# Side-chain swaps in a minibinder against a Rieske protein

The starting design was a 73-residue minibinder, modelled with its strands lying against a Rieske (2Fe-2S) protein from Alicyclobacillaceae.

Target: MSTPLLAPVMVPVCPVDELPPGRRLLIEADRLQIVITNVDGRLYAFRNVCPHQGAPLMCGPITGTMVASAPHQYEYGCDNEIVRCPLHGWEFHMATGKSVAQRDTVSIKTYPVETNAEHILIQLPRQPENFAVHSAR

Starting binder: GKLRPEPAPPGSYIYEYEYKGKIYHIIIVPLEDSKGNPKYFVVIIKDAEVLFKKIFPEKEFSMERILEIIENL

Predicted structure:
């Protein structure tokens, strides 16, 4: 047994009522910064770093984006599914971390988020030694 | 140094700071910890590189302090 099995852990973040729709949390788990956001009752969690230039994604708008519909035609879609980098406007799907309009190799790390009757929980690869929760106002 | 506010999403503040011919971007995000204490998340960027990031307690935060950090980088 040379390497322990990586077992994900569910870490309590906060009571459900402390992250209502439209609010965001910044999580510090050891050296990681993770955003948790509630968009119309859907919870997303992703690393708080835009891969382009390191800008914090927690202050980026959550919107939709223009998607191709027919040759040379674009329509607004993916409403409230996209987080945009606040400095340079790079766009990422919050559910998957994949870039909308950039090369396939650009993505952000995402994390599963769950709720039980009272708490929001985030899945991390291991139990952090230091864990802090901040809400964005 | 010359400090200039920039457009930013609601709930955050972005500044451009010119110092000794170099351009820095400062991002400030007001936060609140789990006990309700106010804090500020500050990120300083130059040339596509994050040079500094820290969450400050309110009592340790001021724009003057942030500019001093830049001037001593």
């Amino acid at each position: 047994m040379s390497t322990p099995l990586l077992a994900p852990v569910m870490v309590p973040v906060c009571p459900v009522d402390e992250l209502p729709p439209g609010r965001r949390l910044l999580i510090e788990a050891d050296r990681l910064q993770i955003v948790i956001t509630n968009v119309d009752g859907r919870l997303y969690a992703f690393r708080n770093v835009c891969p382009h230039q390191g800008a914090p994604l927690m202050c980026g708008p959550i919107t939709g984006t223009m998607v191709a519909s027919a040759p040379h035609q674009y329509e607004y879609g993916c409403d409230n599914e996209i987080v945009r980098c606040p400095l340079h406007g790079w766009e990422f799907h919050m559910a998957t971390g994949k870039s909308v309009a950039q090369r396939d190799t650009v993505s952000i790390k995402t994390y599963p988020v769950e709720t039980n009757a009272e708490h929001i929980l985030i899945q991390l690869p291991r139990q952090p030694e230091n864990f802090a929760v901040h809400s964005a106002r | 140094g010359k400090l200039r506010p920039e457009p930013a999403p609601p709930g955050s503040y972005i500044y451009e700071y010119e110092y000794k011919g170099k351009i820095y971007h400062i991002i400030i995000v007001p936060l609140e910890d789990s006990k309700g204490n106010p804090k500020y998340f500050v990120v300083i960027i130059k040339d596509a590189e994050v040079l500094f990031k820290k969450i400050f307690p309110e009592k340790e935060f001021s724009m003057e302090r942030i500019l001093e950090i830049i001037e001593n980088l």

Binder I27, V29, L31, F41, V43, I45 and V50 lay across a largely nonpolar target loop running from G54 to C59, with L31 also reaching target H134 and A136. Binder P9 and S12 met target C59, binder A48 rested on target Q53, and binder I55 touched target E28 and H134. The backbone of binder E32 was hydrogen-bonded to that of target S135.

All structures and outcomes here reflect a prediction model's view of the interface, not laboratory measurements. Each mutant carried one swap in the binder and was compared with the running best, initially the starting design.

## A48→G

A48→G was predicted to be neutral and was not kept. The alanine in this binder loop had packed against target Q53, whereas glycine only grazed Q53, L87 and H88. Binder L31 also left target M58. The alanine's methyl group apparently contributed little.

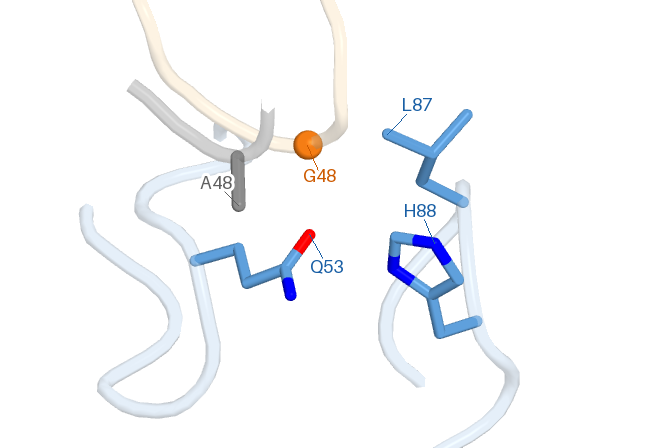
A48→G beside target Q53, L87 and H88, with the old side chain gray, the new one orange and target residues blue. In every panel, a dashed line is a polar contact in that particular model; only those that persist from model to model count as bonds in the text.

## D33→E

The D33→E mutant ranked worse. Aspartate, in the binder's third strand, had brushed target V133 and H134; glutamate brushed only H134. Binder E32 gained a salt bridge to target R23, but binder L31 and I55 lost their packing on target M58 and E28, respectively. Since the charge was unchanged, the longer side chain may have been the difficulty.

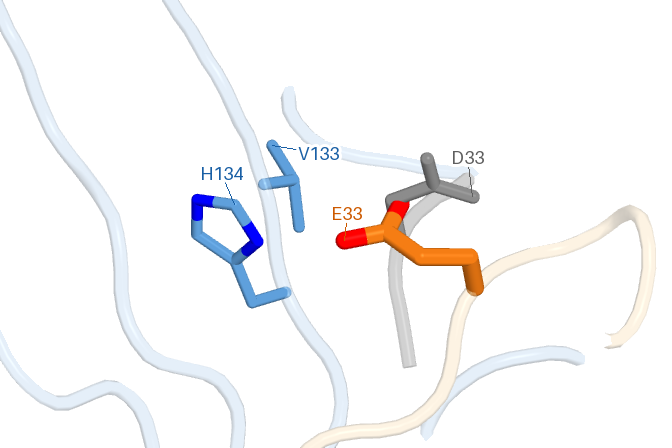
D33→E with target V133 and H134.

## G11→A

G11→A scored below the running best. The loop glycine had lightly touched target R137, and alanine made no stable contact. Binder P10 picked up target R24 and A136, while binder P9 and V29 came off target C59, and binder L31 off M58. Glycine permits backbone angles that alanine disfavors, so the loop may have shifted at the expense of this packing.

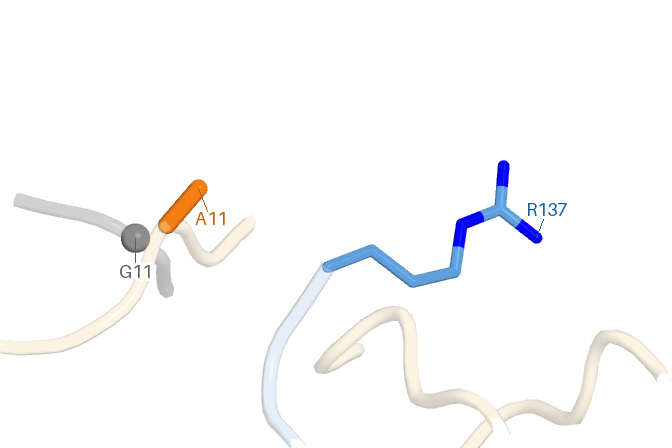
G11→A with target R137.

## E32→V

E32→V left the ranking essentially unchanged and was not retained. Valine, in the third strand, preserved the backbone hydrogen bond to target S135 but lacked glutamate's packing on R137. Binder P9 also lost target C59 and P61, and binder S12 lost C59. Position 32 seemed to contribute mainly through its backbone.

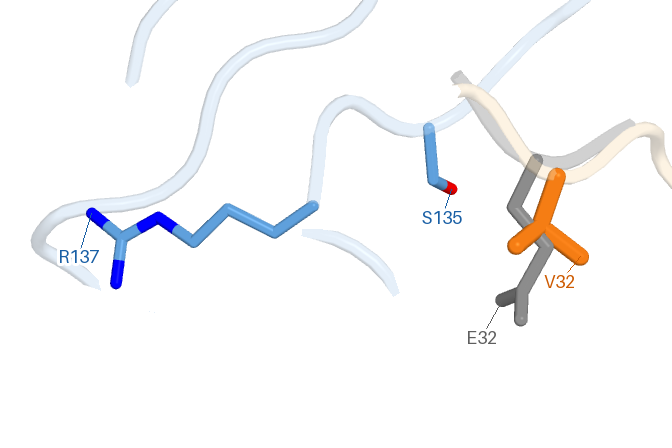
E32→V with target S135 and R137.

## K53→L

The K53→L swap was predicted to be deleterious. Lysine, in the binder's fifth strand, had barely reached target Q33 and V49. Leucine packed on Q33, but binder P9 separated from target P61, and binder A48 from target Q53. The new contact may not have compensated for those losses, or for removing a charged, hydrogen-bonding group near a polar residue.

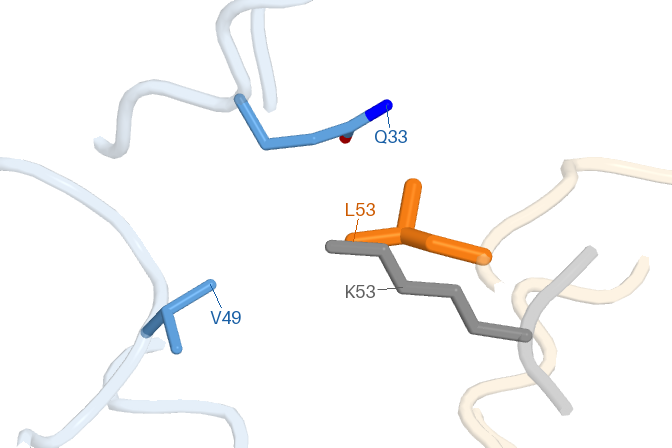
K53→L with target Q33 and V49.

## V29→I

V29→I ranked better and became the running best. Valine, in the third strand, had packed on target M58 and C59; isoleucine held both and reached P56 as well. Binder L31 gave up target M58 and A136, and binder F41 gave up M58. Isoleucine probably covered this nonpolar loop more fully while keeping the β-branching that suits a strand.

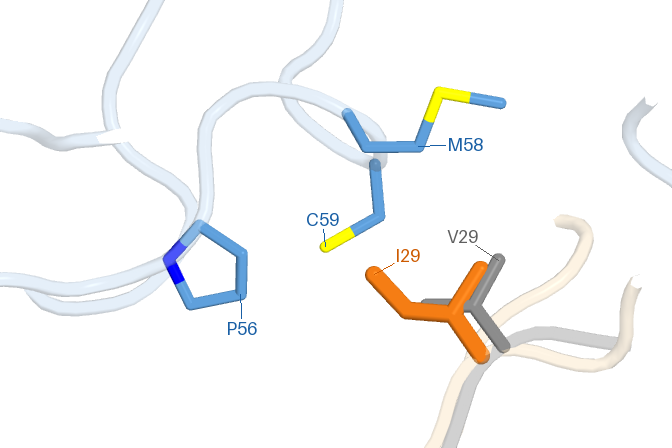
V29→I with target P56, M58 and C59.

## V43→A

V43→A scored below the new running best, which carried I29. Valine, in the fourth strand, had sat against target P56, which alanine scarcely touched. Shortening the side chain likely left a gap over the proline ring that new packing between binder K53 and target Q33 did not offset.

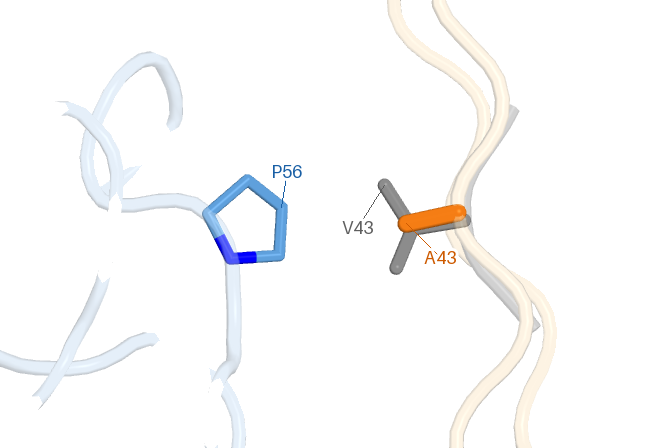
V43→A with target P56.

## D33→Y

The D33→Y mutant ranked far worse. Aspartate had made only glancing contact with target V133 and H134, and with tyrosine the binder could not be placed reliably. A bulky ring may fit poorly here, although the uncertain pose could not show why.

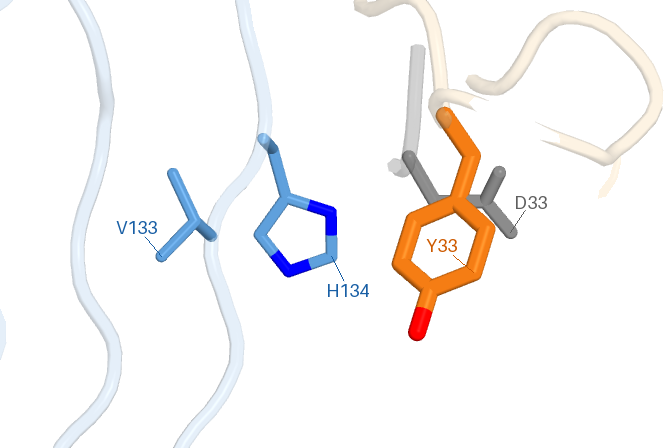
D33→Y with target V133 and H134.

## F41→W

F41→W was predicted to be strongly deleterious. Phenylalanine, in the fourth strand, had packed against target L26, Q33 and P56. The tryptophan mutant yielded no trustworthy arrangement of the complex, possibly because the larger ring system exceeded the available space.

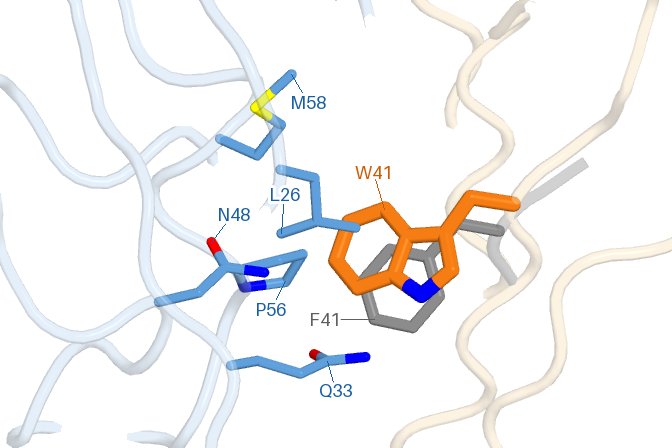
F41→W with target L26, Q33, N48, P56 and M58.

## I29→P

I29→P scored far below the running best. Like isoleucine, proline contacted target P56, M58 and C59. Binder L31 even gained target L26, M58 and A136, though binder I55 lost target E28. These contacts did not explain so large a drop. Proline lacks a backbone NH and restricts backbone geometry, so it may have disrupted the strand.

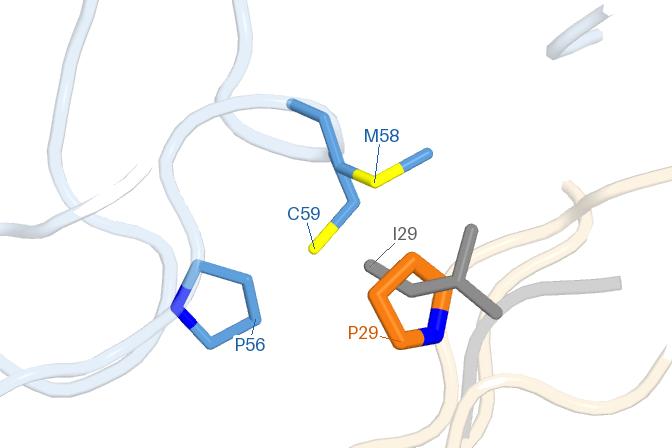
I29→P with target P56, M58 and C59.

## D33→H

With D33→H, the design ranked far worse. Histidine just touched target V133 and lost aspartate's faint contact with H134, too small a change to account for the result. Glutamate, tyrosine and histidine had all fared worse than aspartate, suggesting a preference for its short, acidic side chain, perhaps to stabilize the binder's adjoining loop.

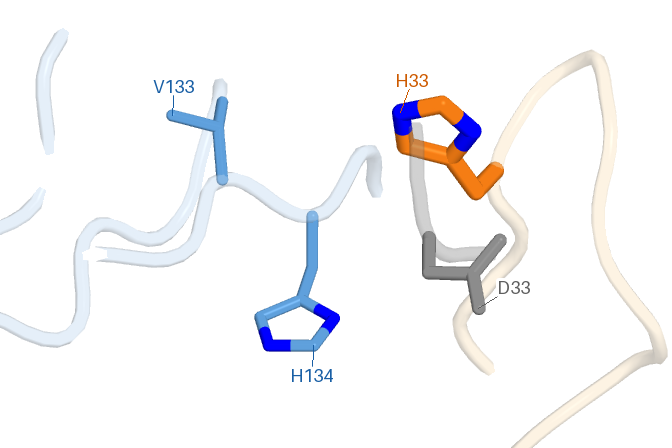
D33→H with target V133 and H134.

## I14→L

The I14→L mutant was predicted to bind much more weakly. Isoleucine, in the second strand, had packed on target P86 and L87; leucine retained only L87, and binder I27 lost contact with target A55. The two side chains are isomers, which pointed to shape, and possibly isoleucine's greater strand preference, as the cause.

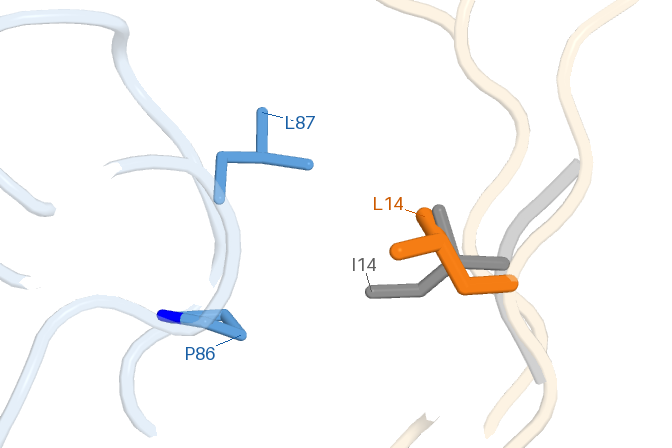
I14→L with target P86 and L87.

## E58→P

E58→P ranked worse. Neither residue at this binder loop position touched the target consistently, so the contacts offered no explanation. A stiffer loop or the loss of a negative charge may have acted indirectly.

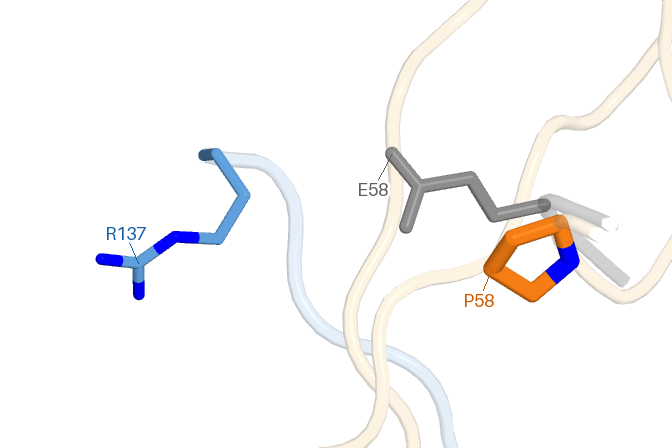
E58→P with target R137.

## F41→R

F41→R scored far below the running best. Phenylalanine's packing on target L26, Q33 and P56 gave way to a complex with no dependable pose. Arginine is long and charged, and was probably hard to accommodate in a confined, partly nonpolar site.

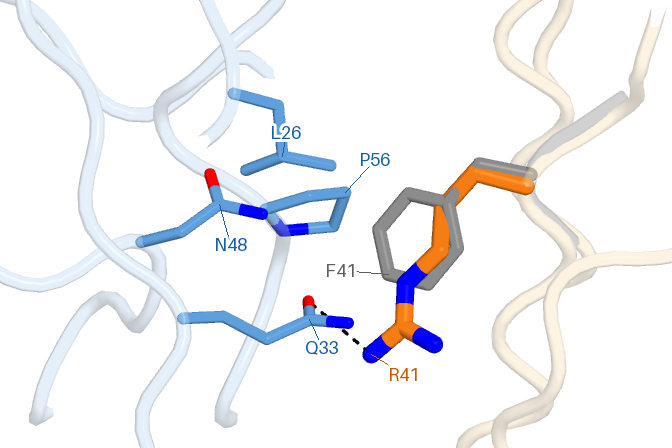
F41→R with target L26, Q33, N48 and P56.

## E32→S

The predicted effect of E32→S was neutral, and glutamate stayed. Serine kept both the backbone hydrogen bond to target S135 and the contact with R137. Together with the valine mutant, this suggested that the acidic side chain was dispensable while the backbone pairing held.

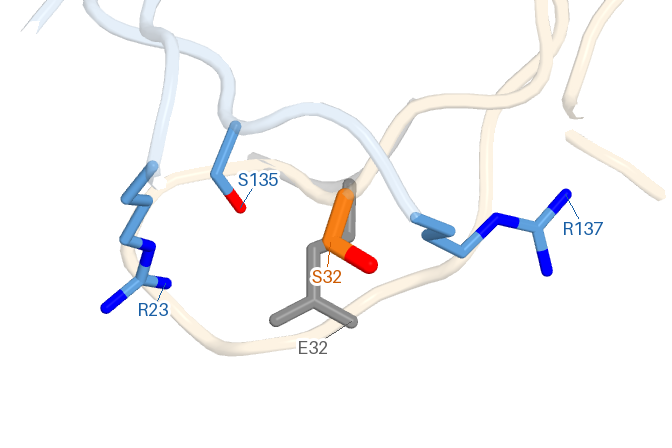
E32→S with target R23, S135 and R137.

## F41→L

F41→L was predicted to bind more tightly and became the running best. Where phenylalanine had packed on target L26, Q33 and P56, leucine only skimmed these residues and N48. Binder K53, however, now packed on target Q33 and hydrogen-bonded to the backbone of target N48. The smaller side chain may have let the neighboring strand settle closer, consistent with the poor results for tryptophan and arginine.

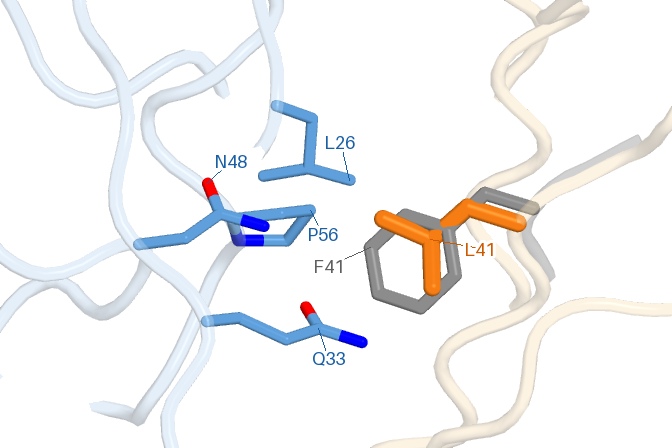
F41→L with target L26, Q33, N48 and P56.

## V29→I/F41→L

The best design overall carried V29→I/F41→L. It ranked far better than the start, and its interface was predicted with confidence.

Final binder: GKLRPEPAPPGSYIYEYEYKGKIYHIIIIPLEDSKGNPKYLVVIIKDAEVLFKKIFPEKEFSMERILEIIENL

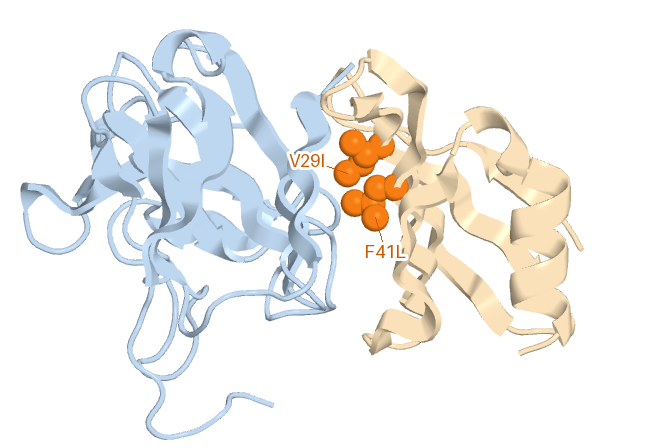
The final complex, with the target pale blue, the binder pale orange and the side chains that differ from the start as orange spheres.

## What the predictions favor

The predictions favored β-branched, nonpolar binder side chains against the target's loops: isoleucine at 29 over P56, M58 and C59, valine at 43 on P56, and isoleucine at 14 against L87. Binder I27, I45 and V50 extended this surface but were never varied. Position 41 did best with a medium-sized aliphatic residue, and lysine at 53 supplied a hydrogen bond to target N48.

In the final model, binder P30, E32 and S34 formed backbone hydrogen bonds with target R137, S135 and V133, respectively. Position 32 tolerated valine or serine and position 48 tolerated glycine, whereas binder G11 and D33 were best left alone.

The predictions argued against tryptophan or arginine at 41, larger residues at 33, proline at 29 or 58, leucine at 14 or 53, and alanine at 11 or 43.